Substitutions in a nanobody against a lophotrochozoan globin

The target is a globin domain-containing protein from Lophotrochozoa: MHERAIGYGGMADDHLPDPAPPAPTDPRLPLNARQVFKLKKSWKGIKRNMASTGVEMFVRMFRGSDDTRALFDKFRTITSEDDLRMNETLENHGSKVLEVIDDIIANFENYDDVIHTLTVTGKMHKNFRGFTPSMFWRIEDPFIRAVMLTLGDRYSDNMDVIYRILIKFILGNLEKALVAELSANST

The starting nanobody, numbered sequentially along its chain: QVQLQESGGGLVQAGGSLRLSCAASGSDFIPLFMGWYRQAPGKQRELLASIGRAGYTKYADSVKDRFTISRDNAKNTVYLQINSLKPEDTAVYYCNSEGFSFLPEGLSYWGQGTQVTVSS

Computed backbone of the complex, before any changes:
């Protein structure tokens, strides 16, 4: 039997150990209760900056792929990033995407509600010509980058881990739902 | 199949109030965004207020002092409290709802409308 060593974080005049990770609220969730708490606090910075963060996210997504921009009829002829950043339709749509993520975060402890939301949302994408399930993932790096820029110095390595787990969970469940829907409708 | 059922319209005296309601129902639909529009005879339909599922609201400048949008997520119902009504508020009031879409051409649904008539 091996003895486990306990490391202590130092504070001025107070030598308390780092708290043990809290138990997950639901074992199916990819974040524990402490991580969810930190996520909700950090996300307040995004909530105050939904429009600018959403624009940054979409500009970066389009910068990375002309094929992605071509899916967006309203934006596919806009080649200047300055013109994209001034486009009110892009700003409104980017804000709506982040509001959906906000809804997921606000209800994150309720796994069944979150999965229901992601399942219905993913399935609805069957109605868009040329949209494939893997295309959800095109927003992953743009999302992380936009959040990082908005939060600035408050975007720590720990928050990077949390945000990457969050976006992978969201996109993975959207993709899974659409794959299942498309498979159920083919014979 | 998505259905929006509006209620609460009617005839009211100037200075009065009404509360409009709209319940969204349907399989495989979550009303992430809900809103209220109105259309007076001979005019274009105008957005009055919208609300996201997380509670973010937007108001037209013309009504933001008198109208209040709210929603009950458990009932998938959006409300519009309309106060200090004026004859120029006479119109058909429409409920709108949208689900999430990665593309801005997403699916949008409309109610049949409810008449609000404000007498002087």
């Amino acid at each position: 039997m091996h003895e486990r060593a306990i490391g202590y974080g130092g504070m001025a005049d107070d030598h308390l150990p780092d708290p043990a990770p809290p138990a997950p609220t639901d074992p199916r969730l990819p974040l524990n209760a402490r991580q969810v708490f930190k996520l909700k606090k950090s996300w307040k910075g995004i909530k105050r900056n939904m429009a600018s963060t959403g624009v940054e996210m979409f500009v970066r997504m389009f910068r990375g792929s002309d094929d992605t921009r071509a899916l967006f009829d309203k934006f596919r002829t806009i080649t200047s990033e300055d013109d994209l950043r001034m486009n009110e339709t892009l700003e409104n749509h980017g804000s709506k995407v982040l509001e959906v993520i906000d809804d997921i975060i606000a209800n994150f402890e309720n796994y069944d509600d979150v999965i229901h939301t992601l399942t219905v949302t993913g399935k609805m994408h069957k109605n868009f010509r040329g949209f494939t399930p893997s295309m959800f993932w095109r927003i992953e790096d743009p999302f992380i980058r936009a959040v990082m820029l908005t939060l600035g110095d408050r975007y720590s390595d720990n928050m990077d881990v949390i945000y990457r787990i969050l976006i992978k969970f969201i996109l993975g469940n959207l993709e899974k739902a659409l794959v299942a829907e498309l498979s159920a409708n083919s014979t | 199949q998505v259905q929006l059922q509006e209620s609460g319209g009617g005839l009211v005296q100037a200075g009065g109030s009404l509360r409009l309601s709209c319940a969204a129902s349907g399989s495989d639909f979550i009303p992430l965004f809900m809103g209220w529009y109105r259309q007076a005879p001979g005019k274009q339909r105008e957005l009055l207020a919208s609300i996201g599922r997380a509670g973010y609201t937007k108001y037209a400048d013309s009504v933001k002092d008198r109208f209040t949008i709210s929603r009950d997520n458990a009932k998938n119902t959006v409300y519009l409290q309309i106060n200090s009504l004026k004859p120029e508020d006479t119109a058909v009031y429409y409920c709108n709802s949208e689900g999430f879409s990665f593309l801005p051409e997403g699916l949008s649904y409309w109610g049949q409308g409810t008449q609000v008539t404000v007498s002087s």

All structures and binding effects described here are computed predictions, and none has been measured.

The first trial makes the substitution Glu105→Val in the nanobody's CDR3. It scores below the template, meaning the best design so far, which here is the starting sequence. Glu105 sits near the target's Asp73, so removing its negative charge might seem helpful, but valine offers only a faint touch on the target's Phe128. The contacts do not really explain the loss, though this spot may prefer a polar side chain. Glutamate stays.

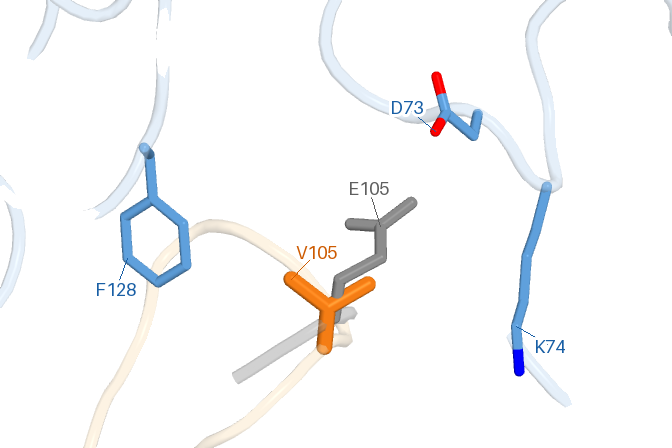
Glu105→Val near the target's Asp73, Lys74 and Phe128, with the old side chain in gray, the new one in orange and target residues in blue. Here and below, any dashes link polar atoms that lie close in one sampled model; the description keeps to bonds found in a majority of the models.

Trial 2 tries Phe100→Tyr, also in CDR3, and the predicted effect is negative. The phenylalanine lies against the target's Val97, Val100, Thr121 and His125. Tyrosine trades Val97 and His125 for Thr117 and Asp103, forming a hydrogen bond with the aspartate. The pose shifts, and the nanobody's Phe102 leaves the target's Met61 and Phe72 for the two valines. The new bond apparently does not repay that rearrangement, and the template is unchanged.

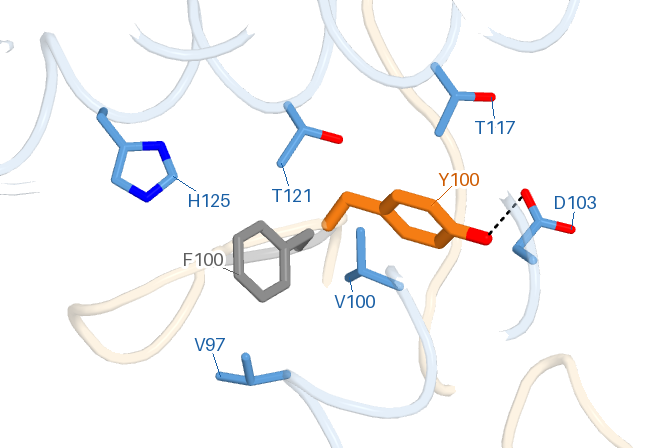
Phe100→Tyr with the target's Val97, Val100, Asp103, Thr117, Thr121 and His125.

Next door, Ser101→Phe leaves the prediction essentially unchanged in trial 3. Serine rests on the target's Phe128, whereas the new ring reaches Val97, Val100, Ile101, Thr121 and Leu174. However, the nanobody's Phe100 gives up its own contacts with Val97, Val100 and Thr121. One ring seems simply to take over the other's hydrophobic patch, so serine is kept.

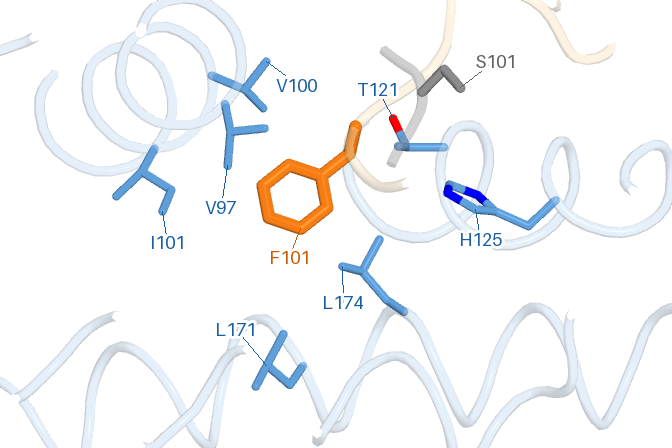
Ser101→Phe among target residues including Val97, Val100, Ile101, Thr121 and Leu174.

Trial 4, Leu103→Ser in CDR3, brings a large predicted loss. Leucine nestles against the target's Leu71, Phe72 and Phe128, and serine holds on to only Phe128. Other contacts reshuffle too, with the nanobody's Tyr56 no longer packing against the target's Lys47 and Asp102. A small polar side chain probably cannot cover this greasy surface, and leucine remains.

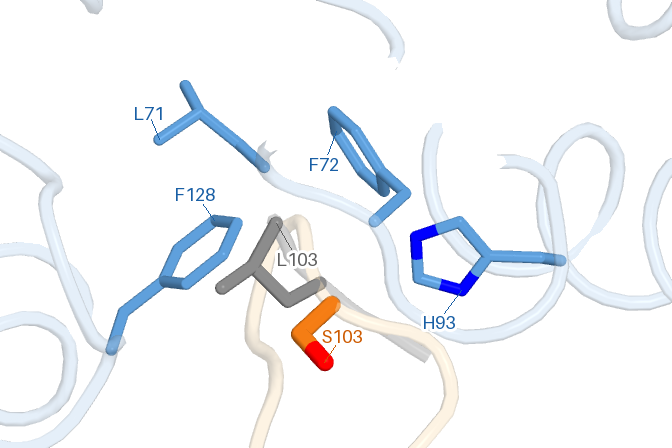
Leu103→Ser beside the target's Leu71, Phe72, His93 and Phe128.

In trial 5, the CDR1 substitution Asp28→Asn scores level with the template. Aspartate forms a salt bridge with the target's Lys123, while the uncharged asparagine merely brushes Val120. The bridge seems to be worth little, as is common for charge pairs that compete with water. The substitution is not carried forward.

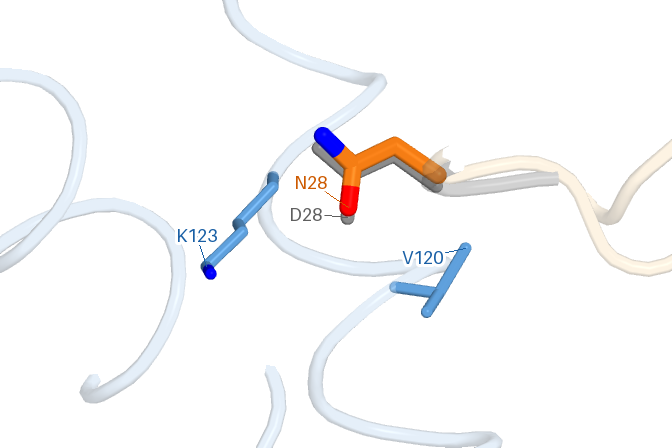
Asp28→Asn near the target's Val120 and Lys123.

The predicted effect of Gly106→Leu, in trial 6, is negative. This CDR3 glycine only grazes the target's Phe128, and leucine finds no lasting contact at all. Meanwhile, the nanobody's Tyr56 loses its hydrogen bond to the target's Asp102. Glycine allows backbone angles that leucine does not, so it may matter for the shape of the loop. It stays in the template.

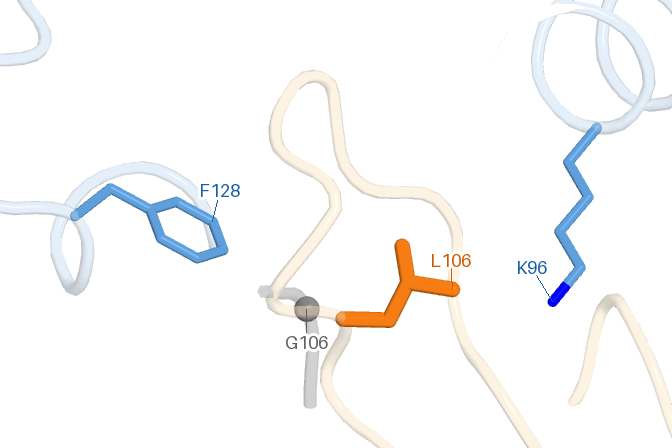
Gly106→Leu with the target's Lys96 and Phe128.

Trial 7 combines Phe29→Lys in CDR1, Arg53→Leu in CDR2 and Glu105→Arg in CDR3, and scores far below the template. Beforehand, Phe29 lightly touches the target's Val120, Arg53 forms a salt bridge with its Asp103, and Glu105 lies near its Asp73. Afterwards, the nanobody cannot be placed reliably on the target, so there are no new contacts to read. Losing the salt bridge is a plausible cause, but the three substitutions cannot be separated, and all are dropped.

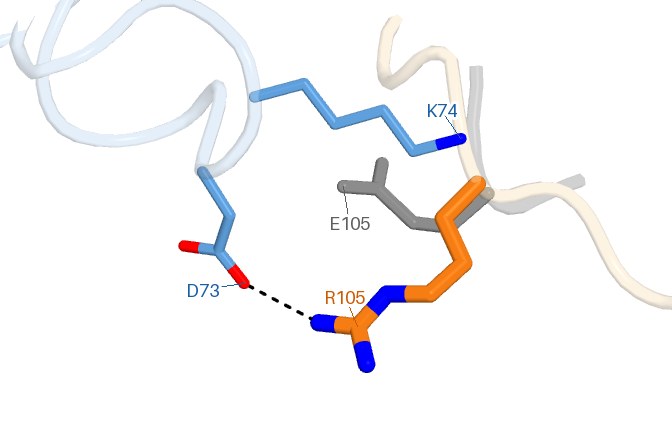
Glu105→Arg, one of the three substitutions, with the target's Asp73 and Lys74.

With Phe102→Tyr in CDR3, trial 8 gives a predicted gain. The phenylalanine sits in a pocket formed by the target's Met61, Phe72, His125, Phe131 and Ile139, while its backbone hydrogen-bonds to His93 and His125. Tyrosine preserves most of this, exchanging Met61 for Phe136, and adds hydrogen bonds to the target's backbone at Met135, Phe136 and Ile139. Placing a hydroxyl in a hydrophobic pocket is usually costly, but here it appears to find partners without pulling the ring away. This design becomes the template.

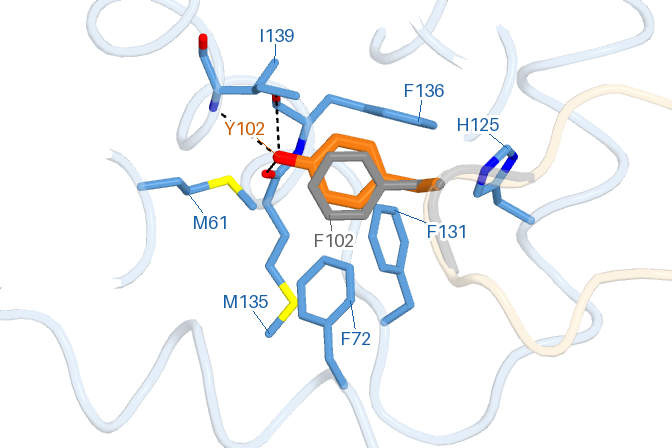
Phe102→Tyr among the target's Met61, Phe72, His125, Phe131, Met135, Phe136 and Ile139.

Trial 9 makes Asp28→Gln and Phe33→Leu in CDR1 together with Ser101→Thr in CDR3. The predicted effect is strongly negative. In the template, Asp28 now only skims the target's Val120 and Lys123, Phe33 covers its Lys96, Glu99 and Val100, and Ser101 touches its Phe128. The variant has no dependable predicted binding position. Since positions 28 and 101 have each tolerated another substitution, suspicion falls on the missing ring at 33, although this trial cannot establish that. None of the three is kept.

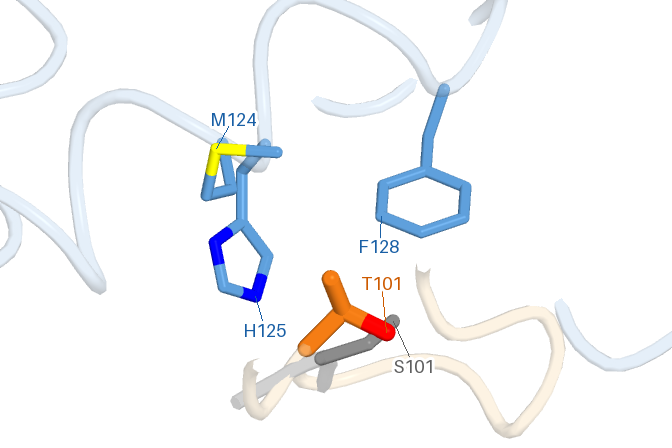
Ser101→Thr, one of the three substitutions, near the target's Met124, His125 and Phe128.

Trial 10 returns to the CDR3 position from trial 2 with Phe100→His, for a large predicted loss. Histidine still meets the target's Val97, Val100 and Thr121 but no longer His125, and the nanobody's Tyr102 loses its hydrogen bonds to the backbone of the target's Phe136 and Ile139. Both tyrosine and histidine bring polar atoms to this position, and both fare worse than phenylalanine. That suggests the patch prefers a wholly nonpolar ring, which the template retains.

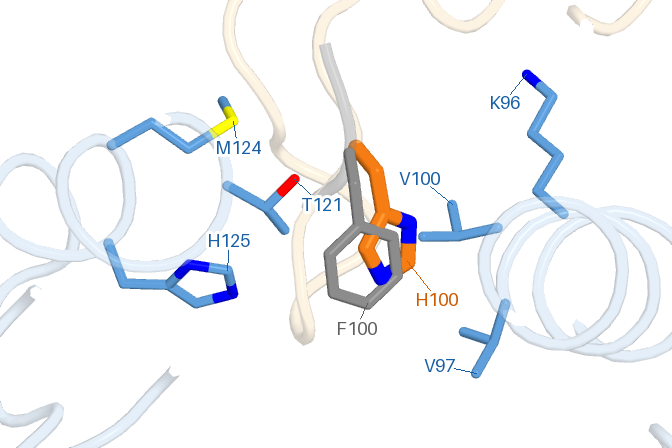
Phe100→His with target residues including Val97, Val100, Thr121 and His125.

Ile30→Tyr, in trial 11, scores far below the template. Old and new side chains at this CDR1 position touch the same target residues, His116, Thr117 and Val120, so the local contacts do not account for the result. Farther away, the nanobody's Tyr56 parts from the target's Glu99, and its Tyr102 again loses the bonds to Phe136 and Ile139. The bulkier ring may disturb how the nanobody sits against the helix. Isoleucine stays.

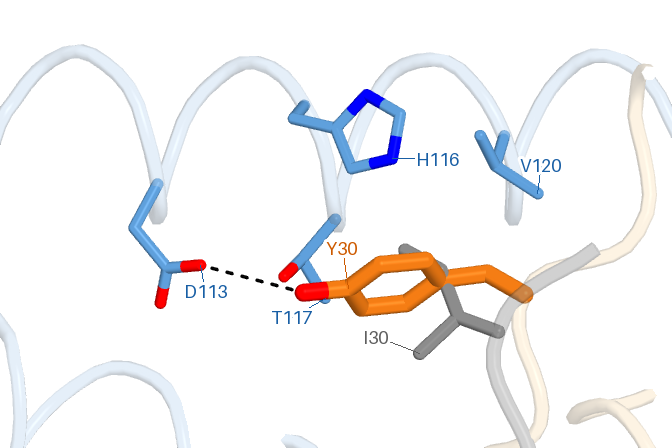
Ile30→Tyr beside the target's Asp113, His116, Thr117 and Val120.

Two residues along CDR1, Leu32→Phe has a positive predicted effect in trial 12. Leucine contacts only the target's Val100, while phenylalanine spreads across Val100, Asp103 and Thr117. The nanobody's Tyr102 stops packing against the target's His125, but the wider coverage appears to outweigh this, perhaps because the ring fills space that leucine leaves open. Phe32 joins Tyr102 in the template.

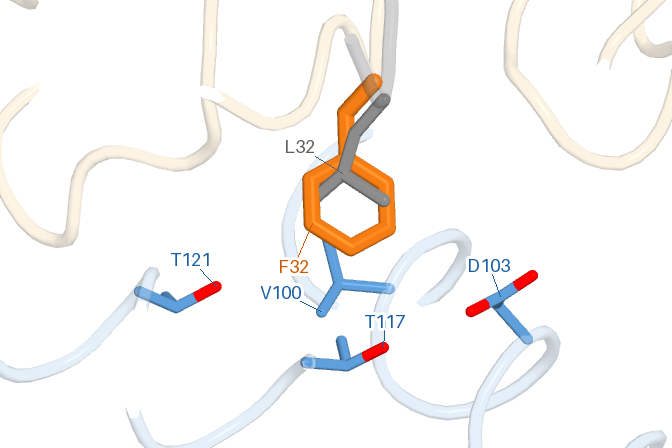
Leu32→Phe with the target's Val100, Asp103, Thr117 and Thr121.

Trial 13 tests the neighbouring Phe33→Trp, and the predicted effect is neutral. Tryptophan keeps the packing against the target's Lys96 and Val100, and meets Glu99 through a hydrogen bond instead of packing against it. Either aromatic ring seems able to cover this stretch of helix, with no evident reward for the extra bond. The template keeps phenylalanine.

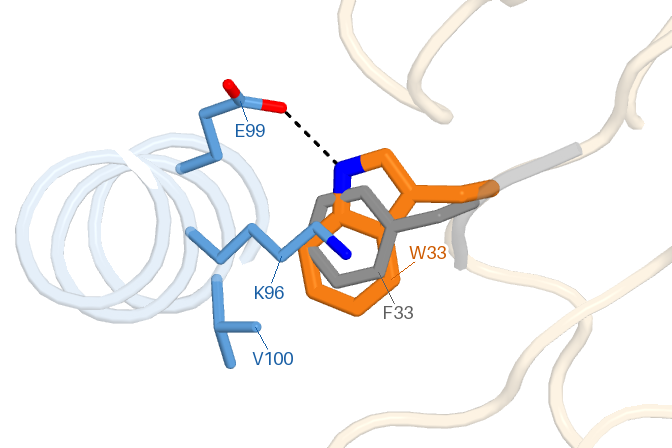
Phe33→Trp against the target's Lys96, Glu99 and Val100.

Trial 14 changes all three CDRs, with Ile30→Phe, Arg53→Met and Leu103→Phe, and the result is a predicted loss. Phe30 retains only Thr117 of the target residues that isoleucine touches. Met53 still lies against the target's Asp103 but cannot form a salt bridge. In CDR3, Phe103 adds the target's Leu71 and Phe131 to the Phe72 and Phe128 that leucine contacts in this template, while Tyr102 loses its bonds to the backbone of Phe136 and Ile139. The trial alone cannot apportion the loss, and the set is discarded.

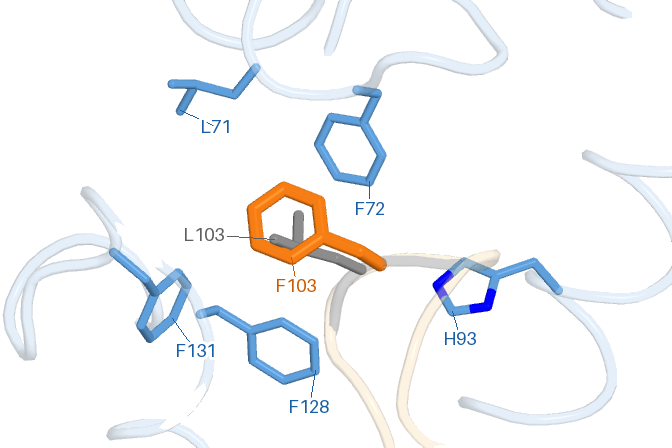
Leu103→Phe, one of the three substitutions, with the target's Leu71, Phe72, His93, Phe128 and Phe131.

Trial 15 makes Leu103→Phe by itself, and it scores about the same as the template. The ring again reaches the target's Leu71 and Phe131, and the nanobody's Pro104 picks up the target's Thr89. In exchange, Tyr102 loses the same hydrogen bonds as well as its packing on Ile139. These effects may cancel, and leucine is retained. The comparison suggests that the loss in trial 14 comes from position 30, position 53 or both. It also shows that losing those Tyr102 bonds does not always lower the prediction.

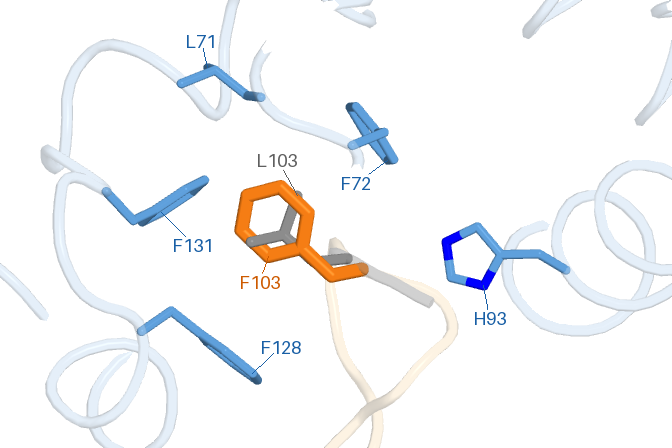
Leu103→Phe alone, with the target's Leu71, Phe72, His93, Phe128 and Phe131.

In trial 16, Phe29→Tyr in CDR1, Ala54→Pro in CDR2 and Leu107→Glu in CDR3 together score above the template. Position 29 stays marginal, with tyrosine brushing the target's Val120 and Met124. Where alanine hardly reaches the target's Asp102, proline packs against Glu99 and Asp103. Glu107 abandons leucine's contacts with Met124, Asn127 and Phe128 and makes no stable ones of its own.

Elsewhere, the nanobody's Asp28 regains its salt bridge to Lys123, Phe32 swaps Thr117 for Glu99, and Tyr102 packs against His125 once more. Proline's added contacts and rigid backbone offer an appealing explanation, but no variant isolates it. All three substitutions enter the template.

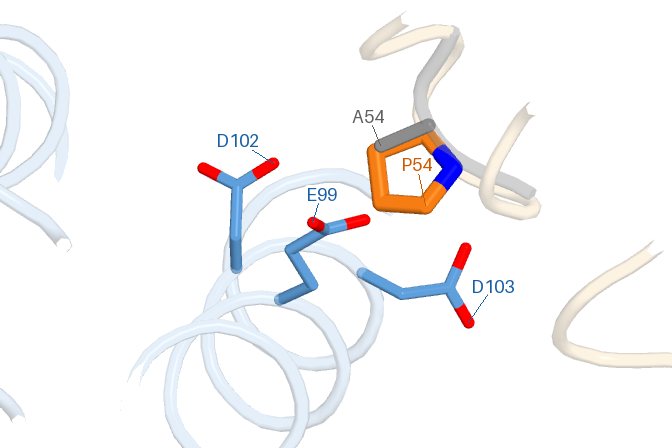
Ala54→Pro, one of the three substitutions, beside the target's Glu99, Asp102 and Asp103.

Trial 17 makes the single CDR2 substitution Arg53→Gly, and its predicted effect is strongly negative. Arginine both packs against the target's Asp103 and pairs with its charge. With glycine, the prediction no longer settles on a trustworthy complex. Added loop flexibility could contribute, but the leucine and methionine variants also lost ground, albeit alongside other substitutions. The simplest reading is that the salt bridge helps anchor the nanobody, and arginine stays.

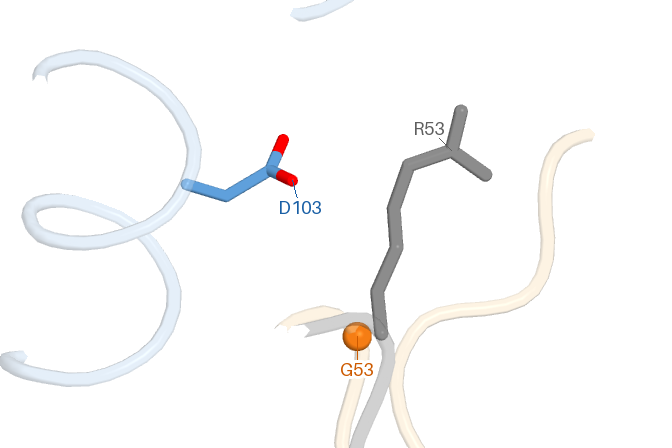
Arg53→Gly near the target's Asp103, with the variant laid onto the earlier design's pose.

Phe33→Gln in CDR1 produces a large predicted loss in trial 18. In this template the phenylalanine lies across the target's Lys96 and Glu99, whereas glutamine keeps only Lys96. Given that tryptophan is tolerated and the leucine-containing variant is not, a broad, flat ring seems to be what this position needs, even though its neighbours are charged. The substitution is rejected.

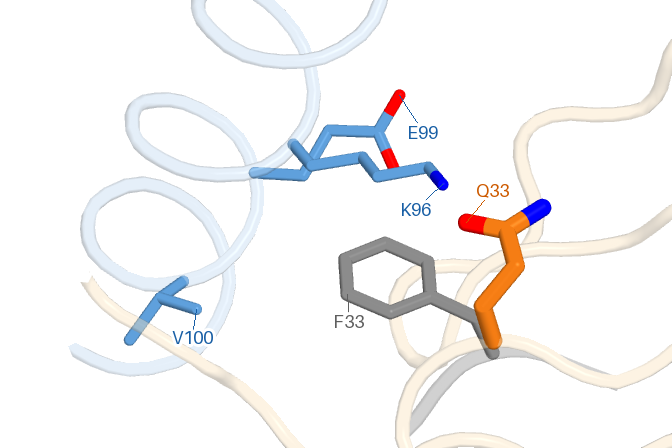
Phe33→Gln with the target's Lys96, Glu99 and Val100.

The best design overall is the one from trial 16, which scores far above the start and has a confidently predicted interface. It carries Phe29→Tyr, Leu32→Phe, Ala54→Pro, Phe102→Tyr and Leu107→Glu.

Its sequence is: QVQLQESGGGLVQAGGSLRLSCAASGSDYIPFFMGWYRQAPGKQRELLASIGRPGYTKYADSVKDRFTISRDNAKNTVYLQINSLKPEDTAVYYCNSEGFSYLPEGESYWGQGTQVTVSS

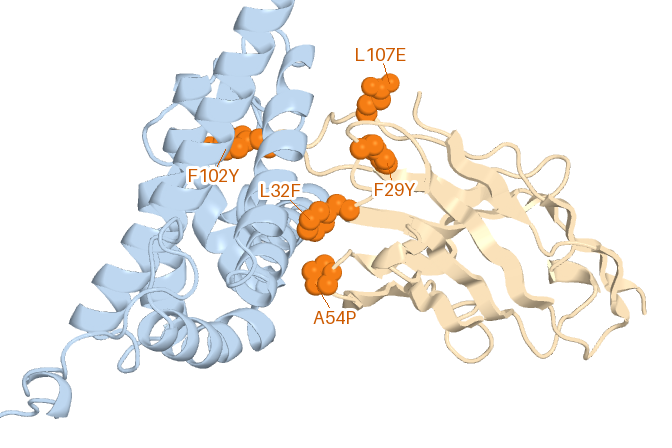
The whole final complex, with the target in pale blue, the nanobody in pale orange and the side chains that differ from the start as orange spheres.

Against this target, the predictions favor a CDR3 that fills the hydrophobic pocket and its surroundings. Tyrosine at nanobody position 102 lies among the target's Phe72, His125, Phe131, Phe136 and Ile139, where backbone groups can accept its hydroxyl. Position 100 does best with phenylalanine against Val97, Val100 and Thr121, and position 103 with leucine or phenylalanine against Leu71, Phe72 and Phe128. Glu105 and Gly106 are worth preserving.

Along the target's helix from Lys96 to Asp103, the predictions favor aromatic rings at nanobody positions 32 and 33, and arginine at 53 to pair with Asp103. Position 30 suits the compact isoleucine against Thr117 and Val120. Pro54 is supported only in combination with Tyr29 and Glu107, while the charge at 28 looks dispensable. The substitutions to avoid are polar rings at 100, a small polar residue at 103, bulky aromatics at 30, and anything that removes the ring at 33 or the positive charge at 53.